Mutating a minibinder against a muramidase

A tyrosine on a loop of the target, a muramidase, was the landmark of this site, with side chains from separate binder helices gathered around it. The site also held a cluster of acidic residues and a loop carrying an arginine and a serine. Every structure and outcome described here was computed, and no binding was measured.

Target sequence: MLRGIDVSAYQSSSYSTDGLSFVFIKATEGRSYVNPKLTAQTKHGRDAGLVVGFYHFLWPGNLQAQAEYFVKHAPEKAGDILAVDWERTSEGTHASNAEKDHFIRIVKDLRPNNQVVLYANRDFWLNVDTTSYAGDGLWIADYVTAGKPRIQAKWRFHQYTSDPLDKDVANFADKAALKKWAAGA

Starting design, a 68-residue minibinder: MDPELAAYIVSIGDAKAVYERFKSDPEFAAALRRRYPLLGTGVYTPRIERHVIERAVDEARRIMARLQ

Folding the sequences together gives this model.
């Protein structure tokens, strides 16, 4: 399994890339927040030869506007991955399953040449999801042994810890397979 | 957000530095909780708390940019 991390403005723009094959970088949240480190964190990952992905923190409502904001700020490059971060907001709300499915479809329409994955923790996947739709793949958060998330669905990425930062594994045979999947939408 | 709080937040640095100051400085923590009452109360998961701090820093930076 391939090792990666996910980062936001909370992490350095010079995060360690030792032993990594991929990085997911926060691009946007809602309709008005963009990660101020987005450009620097992107350059750092590309300079290290990582597969780069971008994620959007999804709020309920205004799905078209949020998707347009996300794709406006996420660099458009073949082989990059896009992700929808579907979780509880700081207001205790969340996008419904229908909103989550619709948002993924809007992003895929706006960026037809990029894979679009769904990030969800185990509780959301088991208890809030009703359609099993994860776009082009599931990025499951479950803080157990890397590569052994406690779900039955197939998955592409597993976030297995947040200590000292968010760490992920990718369910691909090697980096060439990951690159081929990311590019071959 | 109060402009004096915004100026102070900007003077601290990035989201990680602001959150560390929130944890170590009771007067700053009280000021920030007047704007974001649920910070540090145990209601938020650590992941949600990081997102709130990121937005607070962004708000502070936007306020200070408008005052230039």
């Amino acid at each position: 399994m391939l090792r990666g991390i996910d980062v936001s403005a909370y992490q350095s723009s010079s995060y360690s890339t030792d032993g990594l094959s991929f990085v997911f970088i926060k691009a946007t949240e809602g309709r008005s927040y963009v990660n101020p480190k987005l450009t620097a964190q992107t350059k750092h990952g590309r300079d290290a030869g990582l597969v780069v992905g971008f994620y959007h923190f999804l709020w309920p409502g205004n799905l078209q506007a949020q998707a347009e904001y996300f794709v406006k700020h996420a660099p458009e490059k073949a082989g990059d991955i896009l992700a929808v971060d579907w979780e509880r907001t700081s207001e205790g709300t969340h996008a419904s399953n229908a909103e989550k499915d619709h948002f993924i479809r809007i992003v895929k329409d706006l960026r037809p040449n990029n894979q679009v994955v769904l990030y969800a923790n185990r509780d959301f996947w088991l208890n809030v999801d009703t359609t099993s739709y994860a776009g082009d793949g599931l990025w499951i958060a479950d803080y157990v042994t890397a590569g052994k998330p406690r779900i039955q669905a197939k998955w592409r990425f597993h976030q297995y810890t947040s200590d000292p930062l968010d760490k992920d594994v990718a369910n691909f045979a090697d980096k060439a397979a990951l690159k081929k999947w990311a590019a071959g939408a | 957000m109060d402009p004096e709080l915004a100026a102070y937040i900007v003077s601290i640095g990035d989201a990680k530095a602001v959150y560390e100051r929130f944890k170590s400085d009771p007067e700053f923590a009280a000021a920030l909780r007047r704007r974001y009452p649920l910070l540090g109360t145990g209601v938020y998961t650590p992941r949600i708390e990081r997102h709130v701090i990121e937005r607070a820093v962004d708000e502070a930076r936007r306020i200070m940019a408008r005052l230039q």

In the starting model, the binder's fourth helix supplied most of the interface. Its Arg47 and Arg50 met acidic target residues, while its His51 and Glu54 engaged the target's Lys26. The binder's second helix lay against the landmark tyrosine, Tyr10. Each variant was made from the working design, meaning the best design up to that point.

The first variant changed binder Tyr44 to Phe and was predicted to bind more tightly than the starting design. This loop tyrosine had rested on the target's Ser90 and hydrogen-bonded to its backbone. Phenylalanine gave up the hydrogen bond but lay against both Arg88 and Ser90, suggesting that the ring's fit mattered more than the hydroxyl. The mutation was carried forward.

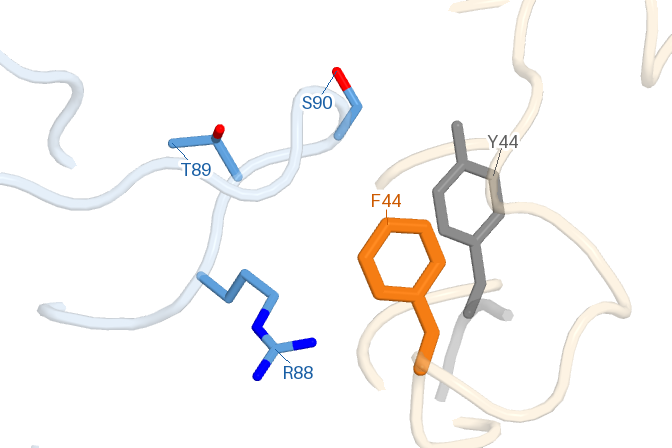
Binder Tyr44 to Phe, with the old side chain in gray, the new one in orange, and target Arg88, Thr89 and Ser90 in blue. Here and below, any dashes link polar atoms that lie close in one sampled model; the text goes by what most predictions agree on, which may be fewer bonds.

Binder Ala15 to Pro and Asp58 to Tyr, made together, scored above the working design. In the second helix, alanine had only grazed the target's Tyr10, whereas proline settled against it. In the fourth helix, tyrosine kept the aspartate's contact with target Tyr33 and extended to Val34, and binder Arg55 also came against Tyr33. Both mutations plausibly buried more nonpolar surface, though their contributions could not be separated. Both were kept.

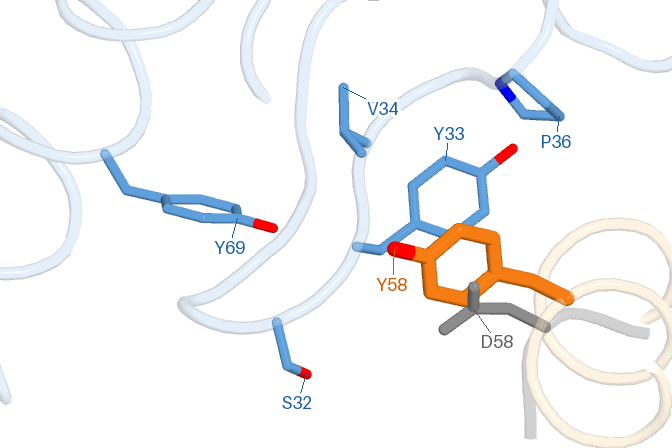
Binder Asp58 to Tyr, with target Ser32, Tyr33, Val34 and Pro36.

With binder Arg47 changed to Ala, the predicted binding was far weaker. The arginine had formed salt bridges with the target's Asp6, Asp85, Glu87 and Asp166, and had both leaned on and hydrogen-bonded to Tyr119. Alanine made no lasting contact. Leaving this acidic cluster without its positive partner was the likely cost, and Arg47 was retained.

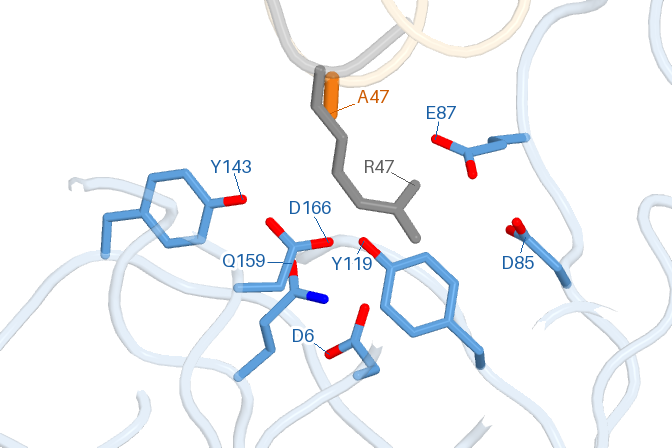
Binder Arg47 to Ala, with target Asp6, Asp85, Glu87, Tyr119 and Asp166.

Binder Glu54 to Leu, also in the fourth helix, underperformed in silico. Glutamate had paired with the target's Lys26 and hydrogen-bonded to Ser8 and Tyr33. Leucine kept the packing against Ala9 and Tyr33 and added Tyr10, but could make none of the polar bonds. Binder Pro15 and Arg55 also lost touch with target Tyr10 and Tyr33, respectively. Nonpolar contact apparently could not replace a well-partnered carboxylate, and the variant was dropped.

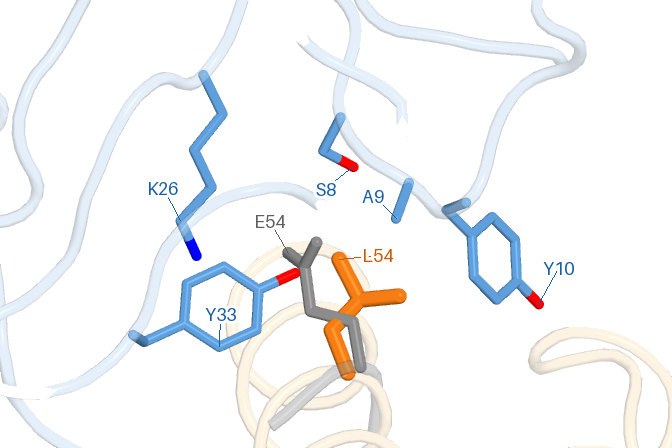
Binder Glu54 to Leu, with target Ser8, Ala9, Tyr10, Lys26 and Tyr33.

Changing binder Thr41 to Ser left the predicted binding about the same. Neither residue held a steady contact with the target from this loop position. Nearby, binder Val43 came away from target Arg88 at no evident cost. The working design stayed as it was.

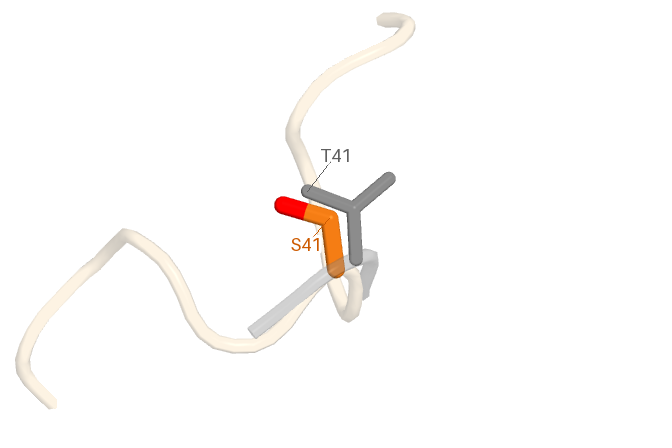
Binder Thr41 to Ser, with no target residue close enough to be drawn.

Binder Tyr36 to Phe scored about level with the working design. The loop tyrosine had no persistent target contact, and phenylalanine only brushed the target's Ser90. Binder Val43 again lost its packing against target Arg88. The hydroxyl seemed to matter little here, and the mutation was not kept.

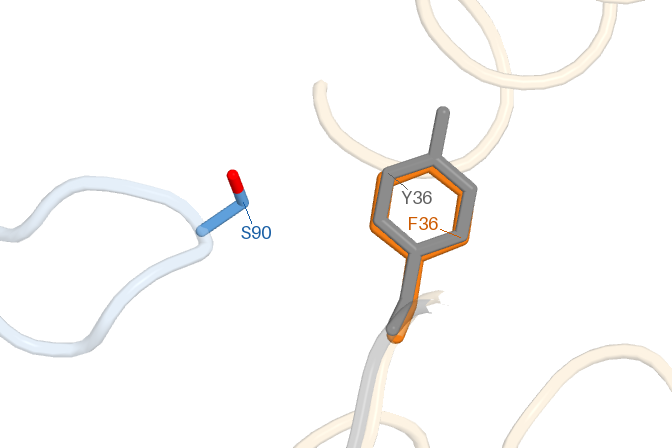
Binder Tyr36 to Phe, with target Ser90.

A variant combining binder Lys16 to Val with Arg47 to Tyr scored far below the working design. Valine, in the second helix, lay against the target's Tyr10 as lysine had. Tyrosine at 47 hydrogen-bonded to target Asp85 and touched Glu87, Tyr119 and Asp166, but a neutral ring could not preserve the salt bridges. Given the alanine result, the lost charge at 47 was the likelier cause, although the valine was never tested alone. Neither mutation was kept.

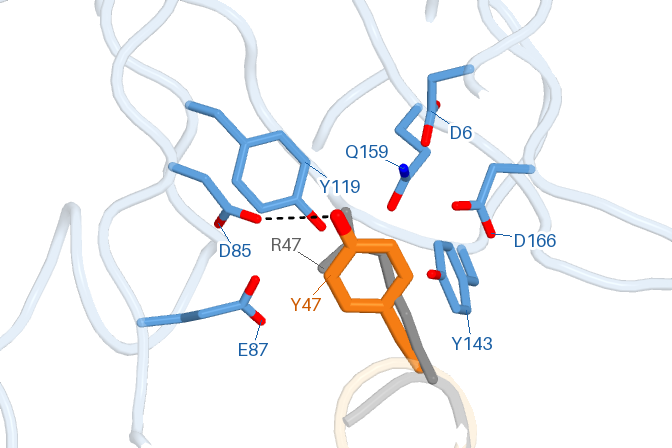
Binder Arg47 to Tyr, with target Asp6, Asp85, Glu87, Tyr119 and Asp166.

Together, binder Leu38 to Arg and Tyr58 to Ser were predicted to destabilize the complex greatly. The loop leucine had rested on the target's Glu91. Arginine hydrogen-bonded to that residue's backbone but brought its positive charge close to target Arg88. Serine at 58 still touched target Tyr33 and no longer reached Val34. Repulsion, lost packing or both could have been responsible, and the pair was discarded.

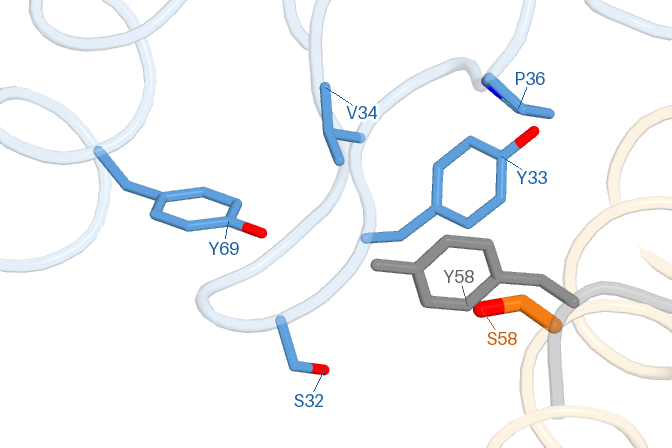
Binder Tyr58 to Ser, with target Ser32, Tyr33, Val34 and Pro36.

Binder Arg50 to Tyr was predicted to bind more weakly. From the fourth helix, arginine had lain along the target's Tyr10 while forming a salt bridge with Asp166. Tyrosine preserved only the Tyr10 contact, and binder Glu54 now sat near the like charge of target Glu29. The position appeared to need charge as well as packing, so the arginine stayed.

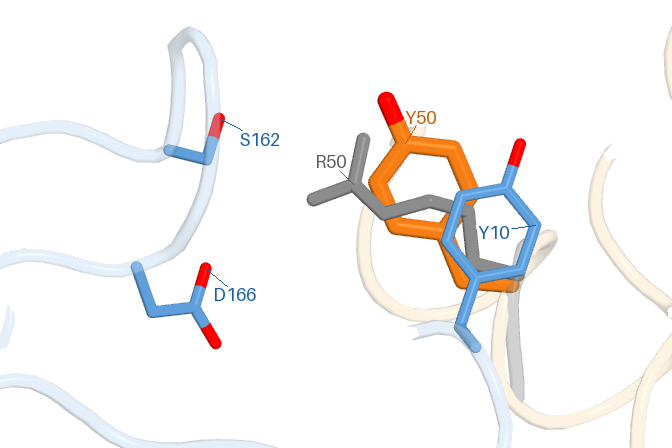
Binder Arg50 to Tyr, with target Tyr10, Ser162 and Asp166.

Mutating binder Tyr19 to Met made no appreciable difference in silico. Both side chains reached from the second helix to the target's Tyr10, which suggested that a flexible nonpolar chain could cover this ring about as well as another aromatic. The working design kept Tyr19.

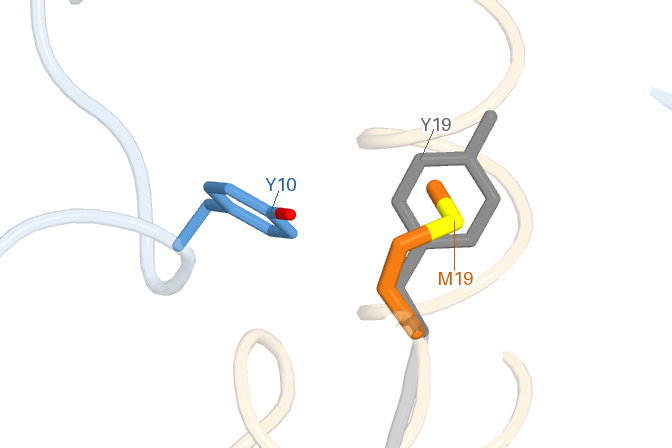
Binder Tyr19 to Met, with target Tyr10.

Binder Arg50 to Phe scored far below the working design and was set aside. The binder could not be placed on the target with confidence, so what became of the arginine's contacts with target Tyr10 and Asp166 was uncertain. Phenylalanine, like tyrosine, cannot form a salt bridge, but no reliable contacts were available to explain its larger penalty.

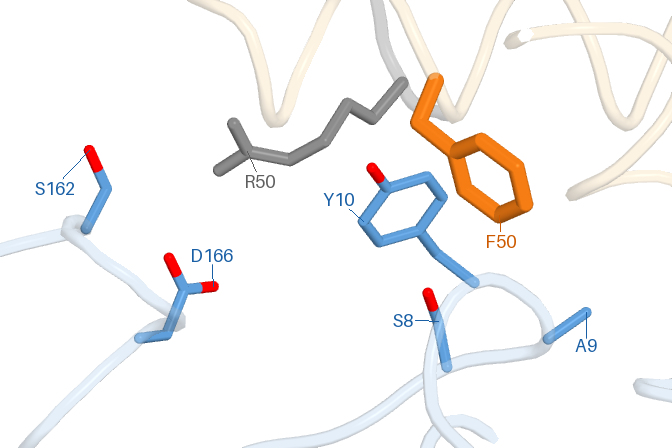
Binder Arg50 to Phe, with target Ser8, Ala9, Tyr10, Ser162 and Asp166.

Binder Asp14 to Ser was predicted neither to stabilize nor to destabilize the complex noticeably. This loop aspartate had formed a salt bridge with the target's Lys37 in the starting model, but scarcely reached it in the working design. Serine made no stable contact, so there was probably little to lose. Asp14 remained.

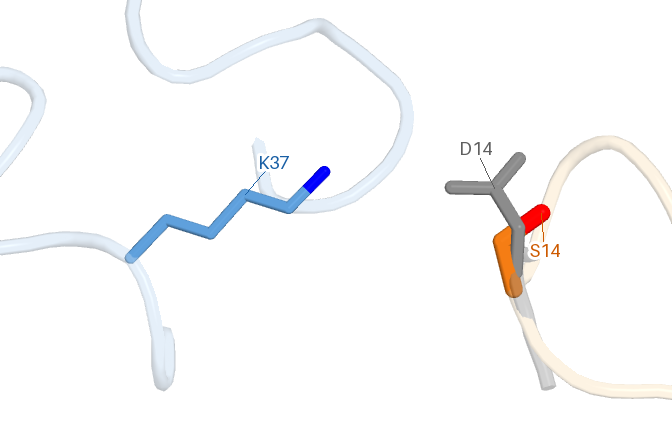
Binder Asp14 to Ser, with target Lys37.

Binder Ile48 to Glu, in the fourth helix, outperformed the working design in silico. Isoleucine had only skimmed the target's Glu87 and Arg88. Glutamate fitted against both, formed a salt bridge with Arg88 and hydrogen-bonded to its backbone, gains that apparently outweighed the nearby negative charge of Glu87. Among other shifts, binder Arg47 moved its hydrogen bond from target Tyr119 to Tyr55, and binder Pro15 and Tyr36 gained contact with target Ala9 and Ser90, respectively. This variant became the working design.

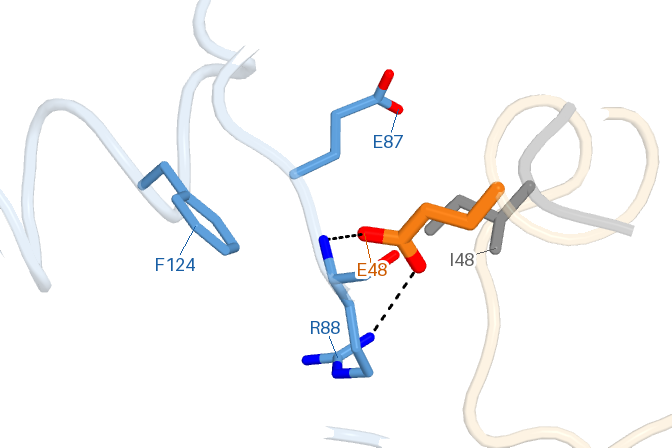
Binder Ile48 to Glu, with target Glu87, Arg88 and Phe124.

Pairing binder Pro15 to Met with Arg47 to Phe gave weaker predicted binding. Methionine kept the contact with target Ala9 but lost Tyr10. Phenylalanine sat against target Glu87, Tyr119 and Asp166 without any of the arginine's salt bridges. Binder His51 gained hydrogen bonds to target Asp85 and Glu87, which may have made the loss milder than in the earlier Arg47 variants, though the backgrounds differed. The penalty could not be divided between the mutations, and neither was kept.

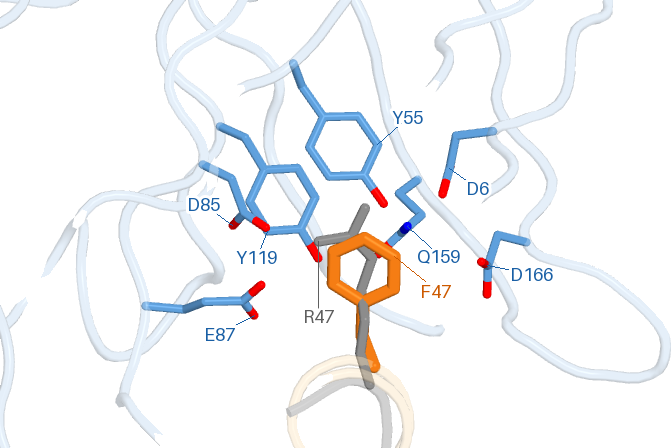
Binder Arg47 to Phe, with target Asp6, Tyr55, Asp85, Glu87, Tyr119 and Asp166.

Binder Glu48 to Phe was predicted to bind far more weakly. The ring spread over the target's Arg88, Thr89 and Ser90, but the salt bridge and backbone hydrogen bond to Arg88 were gone. Binder Tyr36 and Leu38 lost their contacts with that target loop, and binder Arg47 lost its salt bridge to target Asp6. The bulky ring may have disturbed its neighbours besides removing polar bonds. Glu48 was retained.

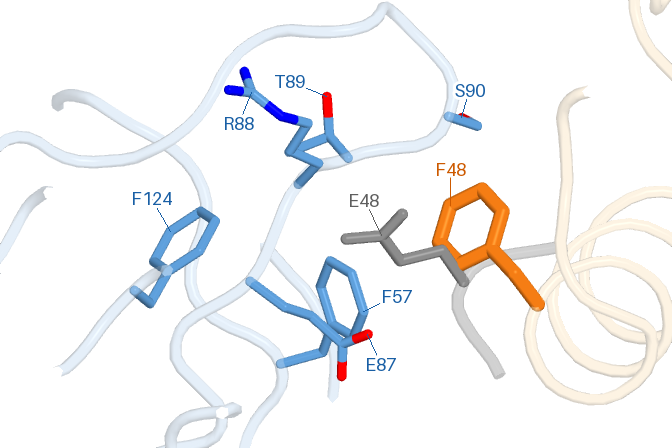
Binder Glu48 to Phe, with target Glu87, Arg88, Thr89 and Ser90.

The variant with binder Tyr58 changed to Arg scored below the working design. Tyrosine had covered the target's Tyr33 and Val34 and hydrogen-bonded to the backbone of Ser32, whereas arginine touched only Tyr33. Made alone, this mutation supported the idea that the tyrosine contributed in its own right, probably through its broad ring and hydroxyl. Tyr58 stayed.

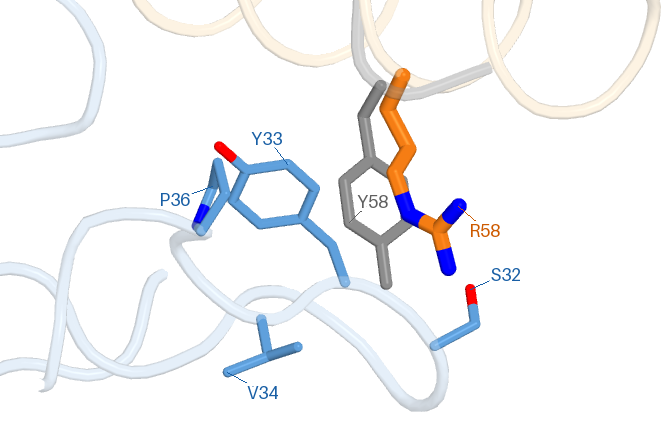
Binder Tyr58 to Arg, with target Ser32, Tyr33, Val34 and Pro36.

Binder Glu48 to Trp underperformed by a wide margin in silico and was not kept. Tryptophan preserved a hydrogen bond to the backbone of target Arg88 and touched Ser90, but gave up the salt bridge. Binder Leu38, Val43 and Phe44 each lost a contact with that target loop, and gains elsewhere, including a salt bridge from binder Arg35 to target Glu91, did not compensate. As with phenylalanine, lost charge and added bulk were the likely causes.

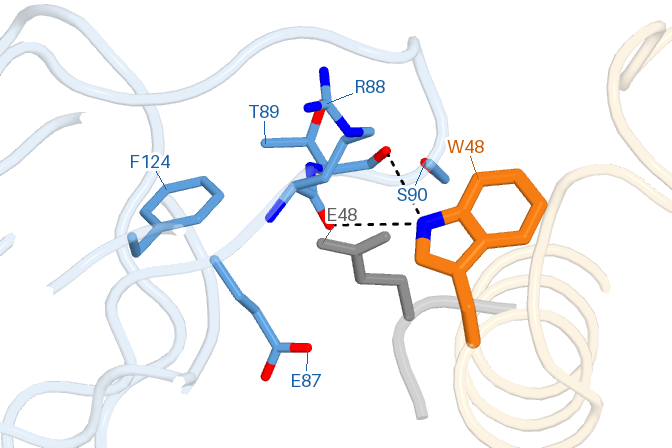
Binder Glu48 to Trp, with target Glu87, Arg88, Thr89 and Ser90.

The best design overall carried Ala15 to Pro, Tyr44 to Phe, Ile48 to Glu and Asp58 to Tyr. It was predicted to bind far more tightly than the starting design, and its interface was modelled with confidence.

Final sequence: MDPELAAYIVSIGDPKAVYERFKSDPEFAAALRRRYPLLGTGVFTPREERHVIERAVYEARRIMARLQ

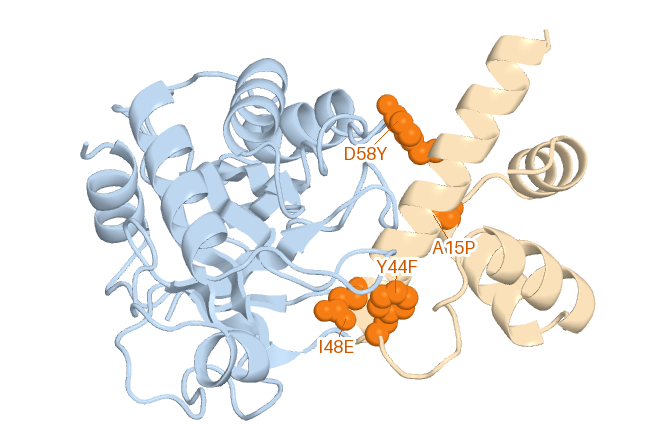
The whole final complex, with the target in pale blue, the binder in pale orange and the side chains that differ from the start as orange spheres.

Against this target, the predictions favored a helix that matched the site's charges. Binder position 47 called for arginine to meet the target's Asp6, Asp85, Glu87 and Asp166, and position 50 for arginine to span target Tyr10 and Asp166. Glutamate was preferred at binder positions 48 and 54, where it combined hydrogen bonds with salt bridges to target Arg88 and Lys26, respectively. Binder His51, Val52 and Arg55 also lined the interface but were never varied.

Around that helix, the predictions favored close-fitting rings: tyrosine at binder position 58 over target Tyr33 and Val34, and phenylalanine at 44 against target Arg88 and Ser90. Proline at 15 fitted against target Ala9 and Tyr10, though its own effect was never isolated. Binder positions 14, 19, 36 and 41 tolerated the mutations tried. The changes to avoid, by these predictions, were replacing the charged anchors at 47, 48, 50 or 54 with neutral side chains, even ones that still packed against the target, placing a bulky aromatic at 48, and giving up the ring at 58.